# Reshaping an antibody against a cupin domain

The target was an (S)-ureidoglycine aminohydrolase cupin domain-containing protein: MVKATVMSDATTADPGKHILKSTSTTPGQTEVSQGLWGGNGLRTGIWEVTPGTFTSTRDGYNEICQILSGTATITESNGNSFDIGPGSLFVTPAGWEGTWTIHTTLRKMWVVQDISGAVD

The starting binder was an antibody Fv: VH: QVQLVQSGAEVKKPGASVKVSCKASGYNFTDHYMNWVRQATGQGLEWMGWMSPKNGYTGYAQKFQGRVTMTRNTSISTAYMELSSLRSEDTAVYYCARRERVTTPGSHYLLGVWGQGTTVTVSS VL: QSVLTQPPSVSAAPGQKVTISCSGSSSDSEFLPIYWYQQLPGTAPKLLIYSNSNRPSGIPDRFSGSKSGTSATLGITGLQTGDEADYYCGTWEFFEDEILVFGGGTKLTVL

In silico complex, binder last:
């Protein structure tokens, strides 16, 4: 049966228990991810992370996200950098690589779309 | 044909370091992330981390953070994994494995090509 | 983070069918794709099934994968003595970075 899925308030929902962020370069940084819905190459949910630094990539997928709370500085592999915070709409296409420096605990909603497996 | 060929077996004392090499052939080395996975005798597979040959970015499993360094030399299509402060528990076979790219949606993380493995023995 | 639980061993006679289960520890496991790897004695692992049910080229169709909820199953029909191996399920988790997780492995004995 096909039905809608709802998270009534993504900003305040309980995302579950934080775990240590295994890819962080900051000792003690924690994260949590909670999927809401997914299938057929498309997924969505929320994610939350404590202050610290890590590098992320988009190998084989696009991500559209909106920052719900918290602040960070994004530094891209070419040296370009910018700040994100509540309300920021942030799109990272497949092949994107960058460093997140989280200043205050940050939560985002995210949509991930797989692509045809190729990287341009 | 695509191939990963690893360096030979190593015997080390506790507290030493080991550096395992993984030479790639048959594909464009910078197009695929390299992963390292280890397996102690009679035990399961344990993921250690990934490395991007294009820019050298890495992501390490927390268990190894601070002890592992993954690098590459793109001019000779070779990836390296160095593990320091060795203990007897680090005795294992160490594999490099190439992340595959597939055209099927939902297939974003595959280890389809593996090196032959490098046995590292840590004993006093 | 997810834990993937497999039975430590299974056995069956040549020509029979066997299934190997892989159960995820969290509800998010419902949305994560499961991969299966075969490791023959003394060799590196080999990709057997990807994205729950897909076979790479060269893998015979007597190997099958399925997933329901947080649980995945590898099925092997027409068992051969050459199928005696360790079988691992694996997944990756999306925590902004990709994190690879393996199950503990299942030893298949063909009696």
């Amino acid at each position: 049966m096909v039905k809608a899925t709802v998270m009534s308030d993504a900003t305040t929902a309980d995302p579950g228990k934080h775990i240590l962020k295994s890819t962080s370069t900051t000792p003690g940084q924690t994260e949590v991810s909670q999927g809401l819905w997914g299938g057929n190459g498309l997924r969505t949910g929320i994610w939350e992370v404590t202050p610290g630094t890590f590098t992320s990539t988009r190998d084989g997928y696009n991500e559209i996200c909106q920052i719900l709370s918290g602040t960070a500085t994004i530094t891209e592999s070419n040296g370009n950098s910018f700040d994100i915070g509540p309300g920021s709409l942030f799109v990272t296409p497949a092949g994107w690589e960058g460093t997140w420096t989280i200043h205050t605990t940050l939560r985002k909603m995210w949509v991930v779309q797989d692509i045809s497996g190729a990287v341009d | 044909q695509v191939q990963l060929v690893q360096s030979g077996a190593e015997v080390k004392k506790p507290g030493a370091s080991v550096k395992v090499s993984c030479k790639a052939s048959g594909y464009n080395f910078t197009d695929h992330y390299m992963n390292w996975v280890r397996q102690a005798t009679g035990q399961g597979l344990e993921w250690m981390g990934w490395m991007s040959p294009k820019n050298g970015y890495t992501g390490y499993a927390q268990k190894f953070q601070g002890r592992v360094t993954m690098t590459r030399n793109t001019s000779i299509s070779t990836a390296y994994m160095e593990l320091s402060s060795l203990r007897s528990e680090d005795t294992a076979v160490y594999y490099c494995a190439r992340r595959e790219r597939v055209t099927t949606p939902g297939s974003h993380y595959l280890l389809g090509v593996w090196g032959q493995g490098t046995t590292v023995t840590v004993s006093s | 983070q997810s834990v993937l639980t497999q039975p430590p061993s299974v056995s069956a006679a040549p020509g029979q069918k066997v299934t190997i289960s892989c159960s995820g520890s969290s509800s998010d496991s419902e949305f994560l794709p499961i991969y299966w790897y075969q490791q023959l004695p003394g060799t590196a692992p080999k990709l057997l099934i990807y994205s729950n049910s897909n076979r790479p080229s060269g893998i015979p169709d007597r190997f099958s994968g399925s997933k329901s909820g947080t649980s995945a199953t590898l099925g092997i029909t027409g068992l051969q003595t050459g199928d005696e191996a360790d079988y691992y399920c694996g997944t990756w988790e999306f925590f902004e970075d990709e994190i690879l997780v393996f199950g503990g492995g299942t030893k298949l004995t063909v009696l």

Binder residues carry H: or L: for the heavy or light chain, and target residues have no prefix. Numbering is sequential along each chain.

The site lay mostly on the target's strands. CDR-L3 reached among aromatic W47, F54 and W110 and charged R58, E63 and K108. CDR-L1 lay along Q34 to G38, while the heavy chain met T57, D59, E97 and the tail from D114 onward.

All structures and effects on binding here are a model's predictions, not measurements. Each step made substitutions in the template, the best design so far.

## Step 1: CDR-L3

L:F94Y altered a ring packed against Y61, W110 and V112. L:F95L replaced another lying on I19 and E31 to S33, and L:D97G removed a salt bridge to K21. On a quick computational pass, the trio seemed to help binding, and it became the template.

L:Y94 kept W110 and V112 and added hydrogen bonds to E63 and K108. L:L95 still covered E31 to S33, while L:G97 made little contact. The new hydroxyl plausibly suited this partly charged pocket, though its effect was not isolated.

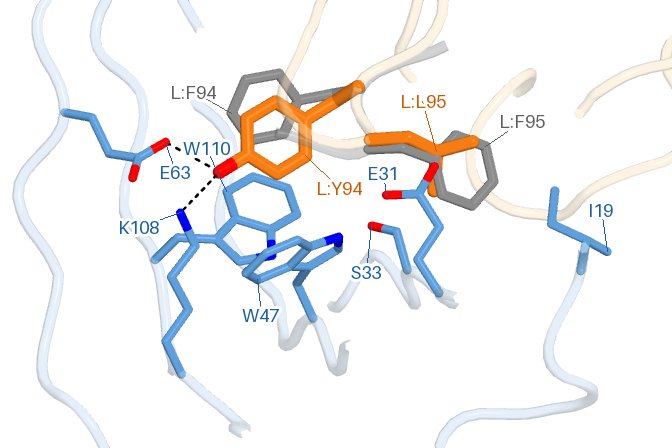
L:F94Y and L:F95L near E31, E63 and K108, with old side chains gray, new ones orange and target residues blue. The close-ups each come from a single predicted structure, whose polar contacts are dashed; the discussion ignores those that don't recur across predictions.

## Step 2: CDR-L3

L:Y94F removed that hydroxyl, L:E96D shortened the acid bridging R58 and K108, and L:E98K reversed the charge of a residue hydrogen-bonded to T57 and Y61. According to the prediction, the binder became far worse at holding the target, so the template stood.

No reliable pose emerged, leaving no contacts to interpret. The missing hydroxyl and the charge reversal were both suspects.

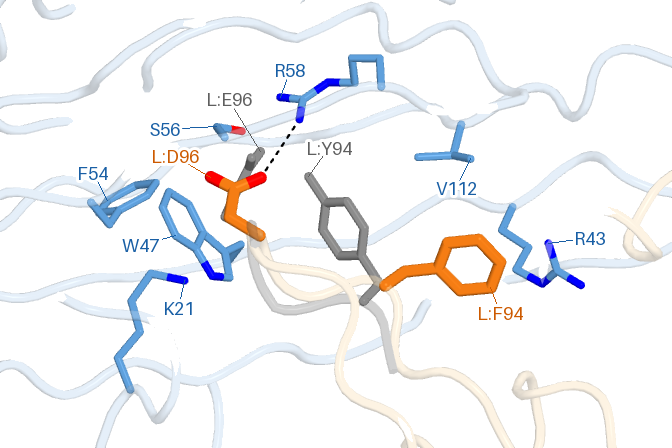
L:E96D and L:Y94F near W47, R58 and V112.

## Step 3: CDR-H3 and CDR-L3

H:H108S replaced a ring touching D59 to Y61 and D114. L:E96D again shortened the partner of R58 and K108, and L:E98L removed hydrogen bonds to T57 and Y61. The set was predicted to be roughly neutral for binding and was not kept.

L:D96 retained both salt bridges, L:L98 rested on Y61, and H:S108 made a backbone hydrogen bond with D114. Keeping these partners may have cushioned the change.

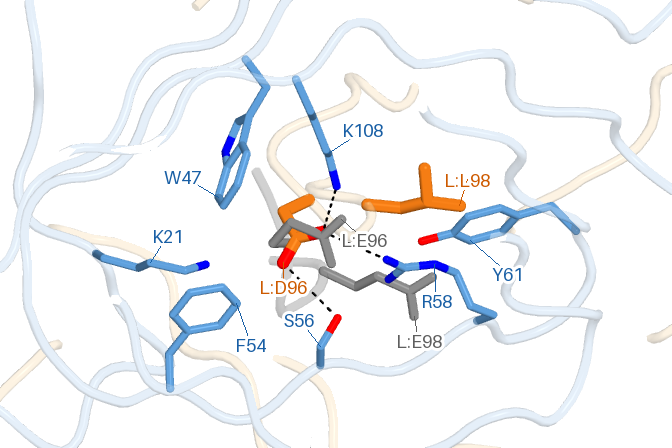
L:E96D and L:E98L near R58, Y61 and K108.

## Step 4: CDR-H2, CDR-H3 and CDR-L3

H:N55D changed a hydrogen-bond partner of E97, H:T103G removed a side chain resting on G117, and L:I99P altered one grazing S22. In the model, these seemed to hurt binding and were dropped.

H:D55 put a negative charge beside E97, and H:G103 made no lasting contact. Repulsion between the acids probably contributed.

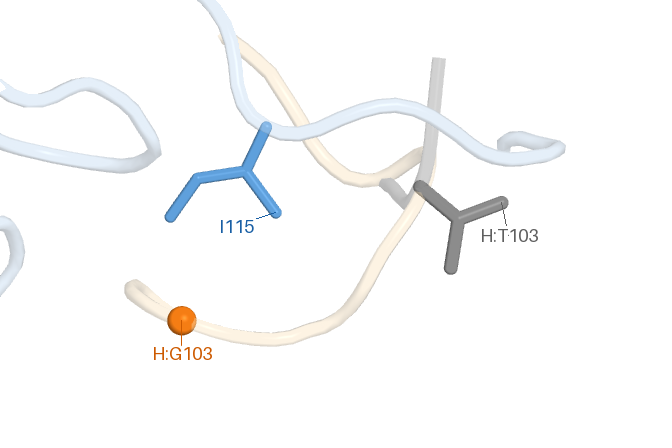
H:T103G near I115, with the old binder laid onto the new pose.

## Step 5: CDR-H2 and CDR-L3

H:Y57H changed a ring lying on T55, S77, E97 and G98. L:Y94L removed the hydroxyl bonded to E63 and K108, and L:E98Y replaced the acid bonded to T57 and Y61. The prediction had this binder holding the target less well, and the template stayed.

H:H57 hydrogen-bonded to E97, while L:L94 and L:Y98 offered only packing. Hydrophobic contact apparently could not replace their predecessors' polar bonds.

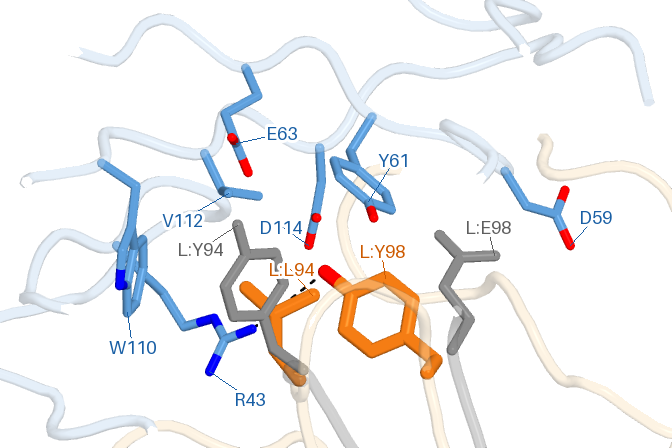
L:Y94L and L:E98Y near Y61, E63 and W110.

## Step 6: CDR-H3 and CDR-L3

H:R99K swapped the base paired with D59, and L:E96D shortened the acid paired with R58 and K108. The pair was computed to be favorable for binding and became the template.

All three salt bridges survived, and L:Y94 gained packing against W47. The shorter acid may have let the loop settle differently, but its mixed history with other partners kept the credit shared.

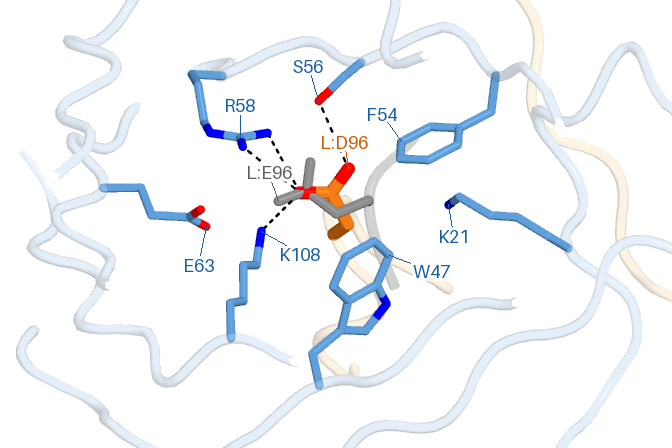
L:E96D near W47, R58 and K108.

## Step 7: CDR-H3, CDR-L1 and CDR-L3

H:L110G changed a residue without steady target contact, L:F31V shrank a ring on L36 to G38, and L:Y94S removed the ring among W47, W110 and V112. The modelled binding seemed to suffer badly, and none was kept.

L:S94 no longer engaged the target, and L:V31 lost L36. Serine was presumably too short to fill the pocket or bring its hydroxyl to E63 and K108.

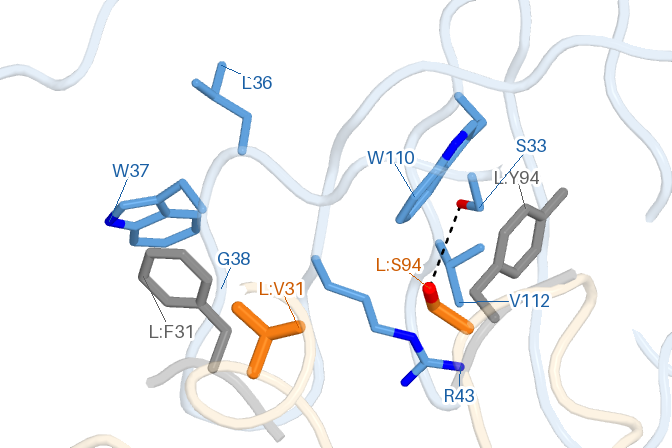
L:Y94S and L:F31V near W37, W110 and V112.

## Step 8: CDR-H3 and CDR-L3

H:G106R enlarged a glycine whose backbone bonded to D114. L:W92D replaced a ring against R43, and L:L95K put a charge where leucine covered E31 to S33. The predicted hold on the target became far worse, and the template stood.

The binder could not be placed with confidence, so contacts gave no explanation. Adding three charges at close contacts may have been too disruptive.

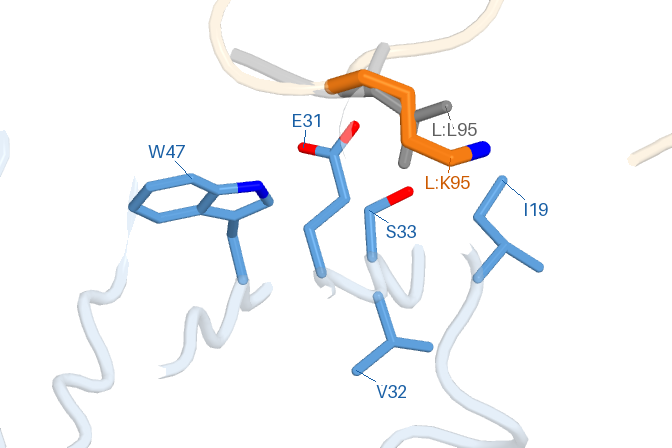
L:L95K near E31, V32 and S33.

## Step 9: CDR-H3, CDR-L1 and CDR-L3

H:G106I replaced the same glycine at D114, L:L32Y enlarged a residue grazing R43, and L:D96E restored the longer acid at R58 and K108. The combination was predicted to be unfavorable for binding and was discarded.

L:E96 kept its salt bridges and L:Y32 added little, but H:I106 and H:H108 both lost D114. A branched side chain may have displaced that part of CDR-H3.

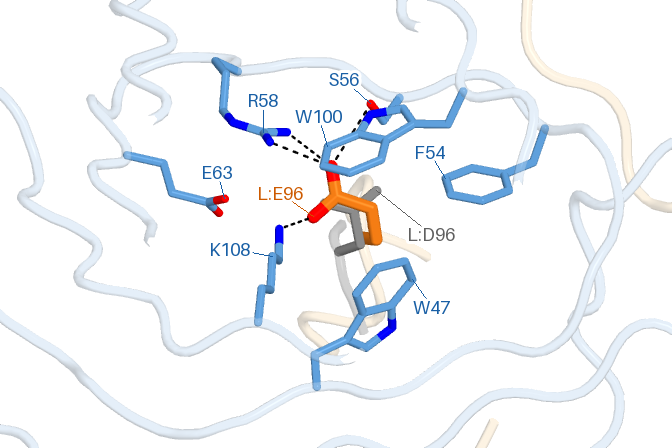
L:D96E near R58, W100 and K108.

## Step 10: CDR-L1 and CDR-L3

L:L32W enlarged the leucine brushing R43, while L:L95K replaced the one on E31 to S33. On a computational pass, the pair seemed to hurt binding and was set aside.

L:W32 reached R43 and W110, but L:W92 lost R43, and L:K95 gave up V32 and S33. The tryptophans may have competed, and lysine probably covered the strand less well.

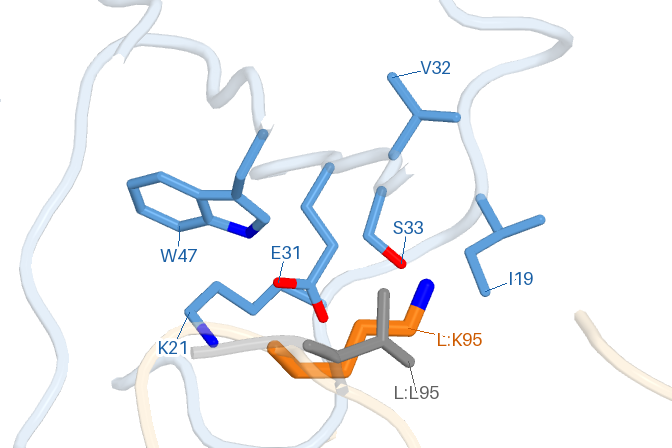
L:L95K near K21, E31 and S33.

## Step 11: CDR-H2 and CDR-L3

H:K54V removed a salt bridge to E97, H:Y57A removed a ring on T55 and T57, and L:Y94H changed the partner of E63 and K108. According to the prediction, the binder held the target far less well, so the template remained.

There was no trustworthy pose to inspect. Disturbing two separate patches together could account for the loss.

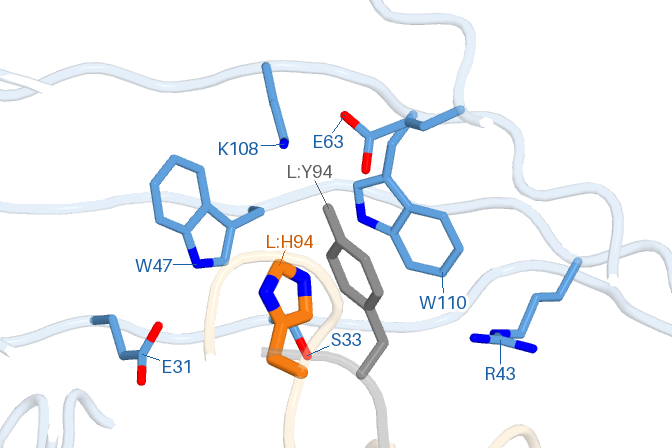
L:Y94H near W47, E63 and K108.

## Step 12: CDR-H1 and CDR-L1

H:N28T changed a residue with no steady target contact, and L:F31S removed the ring on L36 to G38. The pair was modelled as favorable for binding and became the template.

L:S31 lay against G35 to W37 and made a backbone hydrogen bond with R43, while H:T28 stayed uninvolved. Elsewhere, H:V102 gained I115, S116 and a backbone bond to G117, though H:H108 lost some packing. Serine may have allowed a better overall seating, but it was not tested alone.

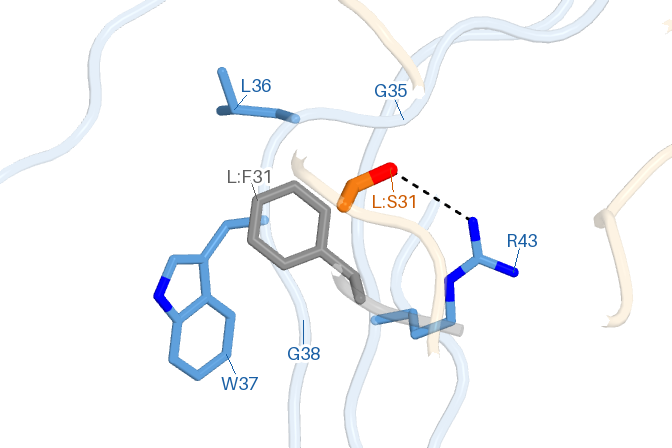
L:F31S near L36, W37 and R43.

## Step 13: CDR-H3, CDR-L1 and CDR-L3

H:T103S trimmed a residue grazing S116, L:S31W enlarged the serine on G35 to W37, and L:L95K replaced the leucine on E31 to S33. In the model, these seemed to hurt binding greatly and were dropped.

L:W31 touched more of the target and H:S103 only brushed G117, while L:K95 lost V32 and S33 and H:V102 lost G60, D114 and I115. The bulky ring, the lysine or both may have unseated the binder.

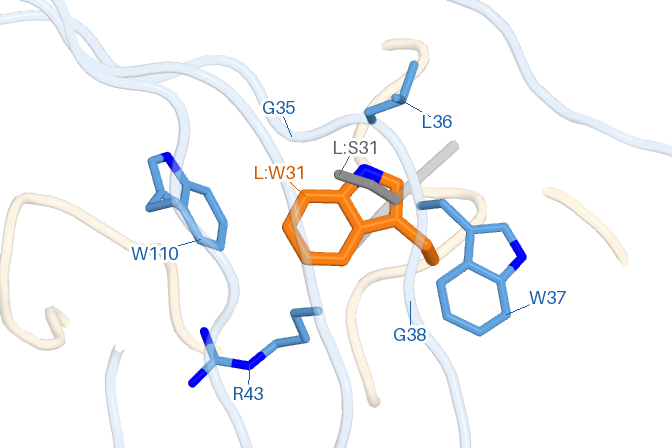
L:S31W near W37, R43 and W110.

## Step 14: CDR-H3 and CDR-L1

H:E100F replaced an acid without steady target contact, and L:D28N neutralized one resting on Q34. The computed hold on the target worsened, and the template stayed.

L:N28 added a hydrogen bond to the G35 backbone, and H:F100 skimmed D120. However, H:K99 lost its salt bridge to D59 and H:V102 lost packing, suggesting that the new ring disturbed its loop neighbors.

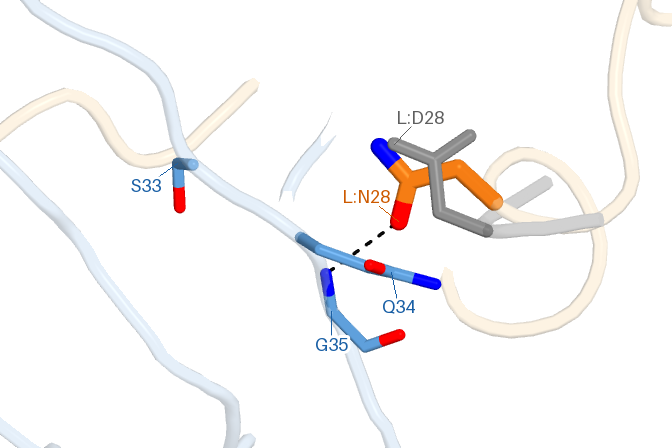
L:D28N near S33, Q34 and G35.

## Step 15: CDR-H3 and CDR-L3

H:S107D made a residue grazing D114 acidic, and L:D96Y removed the acid bridging R58 and K108. The pair was predicted to be strongly unfavorable for binding and was discarded.

The pose shifted, with L:Y96 lying on I19, E31 and S33 and H:D107 making no lasting contact. Tyrosine likely suited neither the size nor the charge of the acid's pocket, and D114 may also have repelled H:D107.

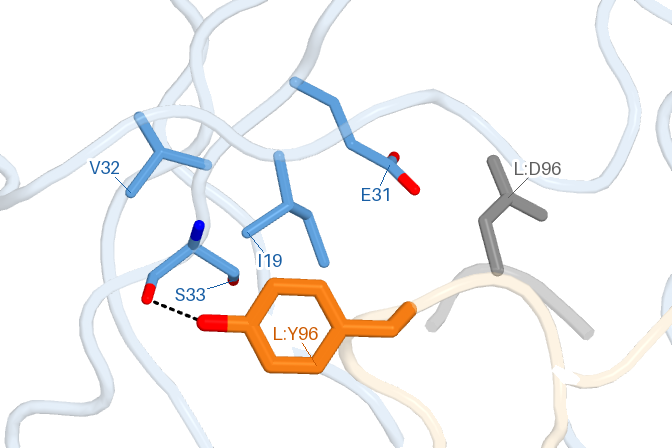
L:D96Y near I19, E31 and S33, with the old binder laid onto the new pose.

## Step 16: CDR-H1 and CDR-L1

H:Y33A removed a tyrosine that bonded to T57 and leaned on D59, while L:D28S shortened the residue on Q34. Predicted binding seemed to fall sharply, and neither was kept.

Both new residues made only glancing contact, and H:V102 lost much of its packing. The tyrosine may have helped brace the heavy chain against the target.

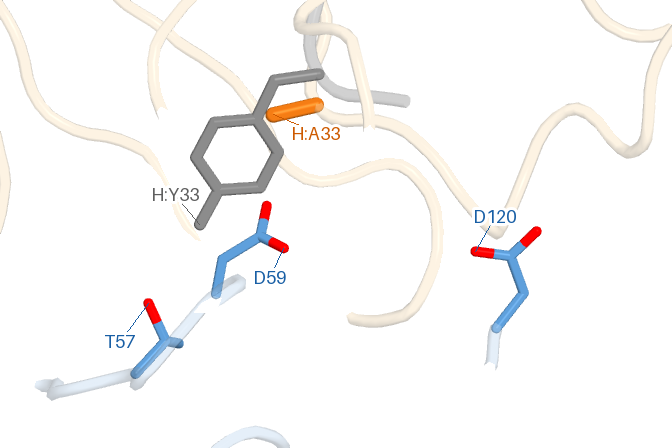
H:Y33A near T57, D59 and D120.

## Step 17: CDR-H3 and CDR-L2

H:V102Y enlarged the valine nestled among G60 and D114 to G117, and L:S51T changed a serine brushing N40. According to the prediction, the binder became far worse at holding the target, and the template stood.

H:Y102 merely skimmed S116 to A118, without the backbone bond to G117, and L:T51 had no steady contact. The ring was probably too large for the valine's niche.

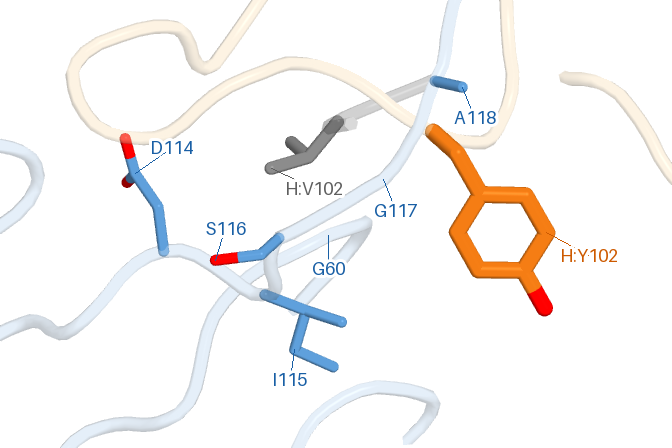
H:V102Y near G60, D114 and G117.

## What this target wants

The best design came from step 12, with a confident interface and far better predicted binding than the start. It carried H:N28T, H:R99K, L:F31S, L:F94Y, L:F95L, L:E96D and L:D97G.

Final sequence: VH: QVQLVQSGAEVKKPGASVKVSCKASGYTFTDHYMNWVRQATGQGLEWMGWMSPKNGYTGYAQKFQGRVTMTRNTSISTAYMELSSLRSEDTAVYYCARKERVTTPGSHYLLGVWGQGTTVTVSS VL: QSVLTQPPSVSAAPGQKVTISCSGSSSDSESLPIYWYQQLPGTAPKLLIYSNSNRPSGIPDRFSGSKSGTSATLGITGLQTGDEADYYCGTWEYLDGEILVFGGGTKLTVL

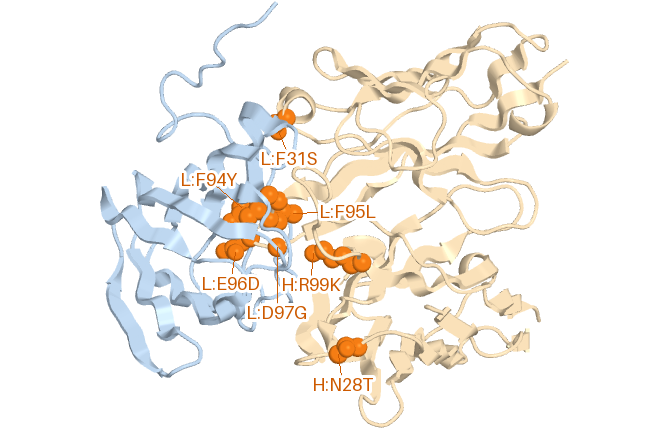
The final complex, with the target pale blue, the binder pale orange and side chains changed from the start as orange spheres.

Because substitutions came in groups, preferences at single positions remain inferences. The predictions favor an interface centered on CDR-L3: tyrosine at L:94 to pack among aromatics while bonding to E63 and K108, leucine at L:95 along E31 to S33, and an acid at L:96, perhaps best aspartate, for R58 and K108. Beside these, they favor a small serine at L:31 and tryptophan at L:92 against R43.

On the heavy chain, they favor tyrosines at H:33 and H:57 around T57, a base at H:99 for D59, and compact valine at H:102 and glycine at H:106 against the tail. They argue against acids facing E97 or D114, lysine at L:95, extra bulk in the snug CDR-H3 positions, and giving up either the ring or the hydroxyl of L:Y94.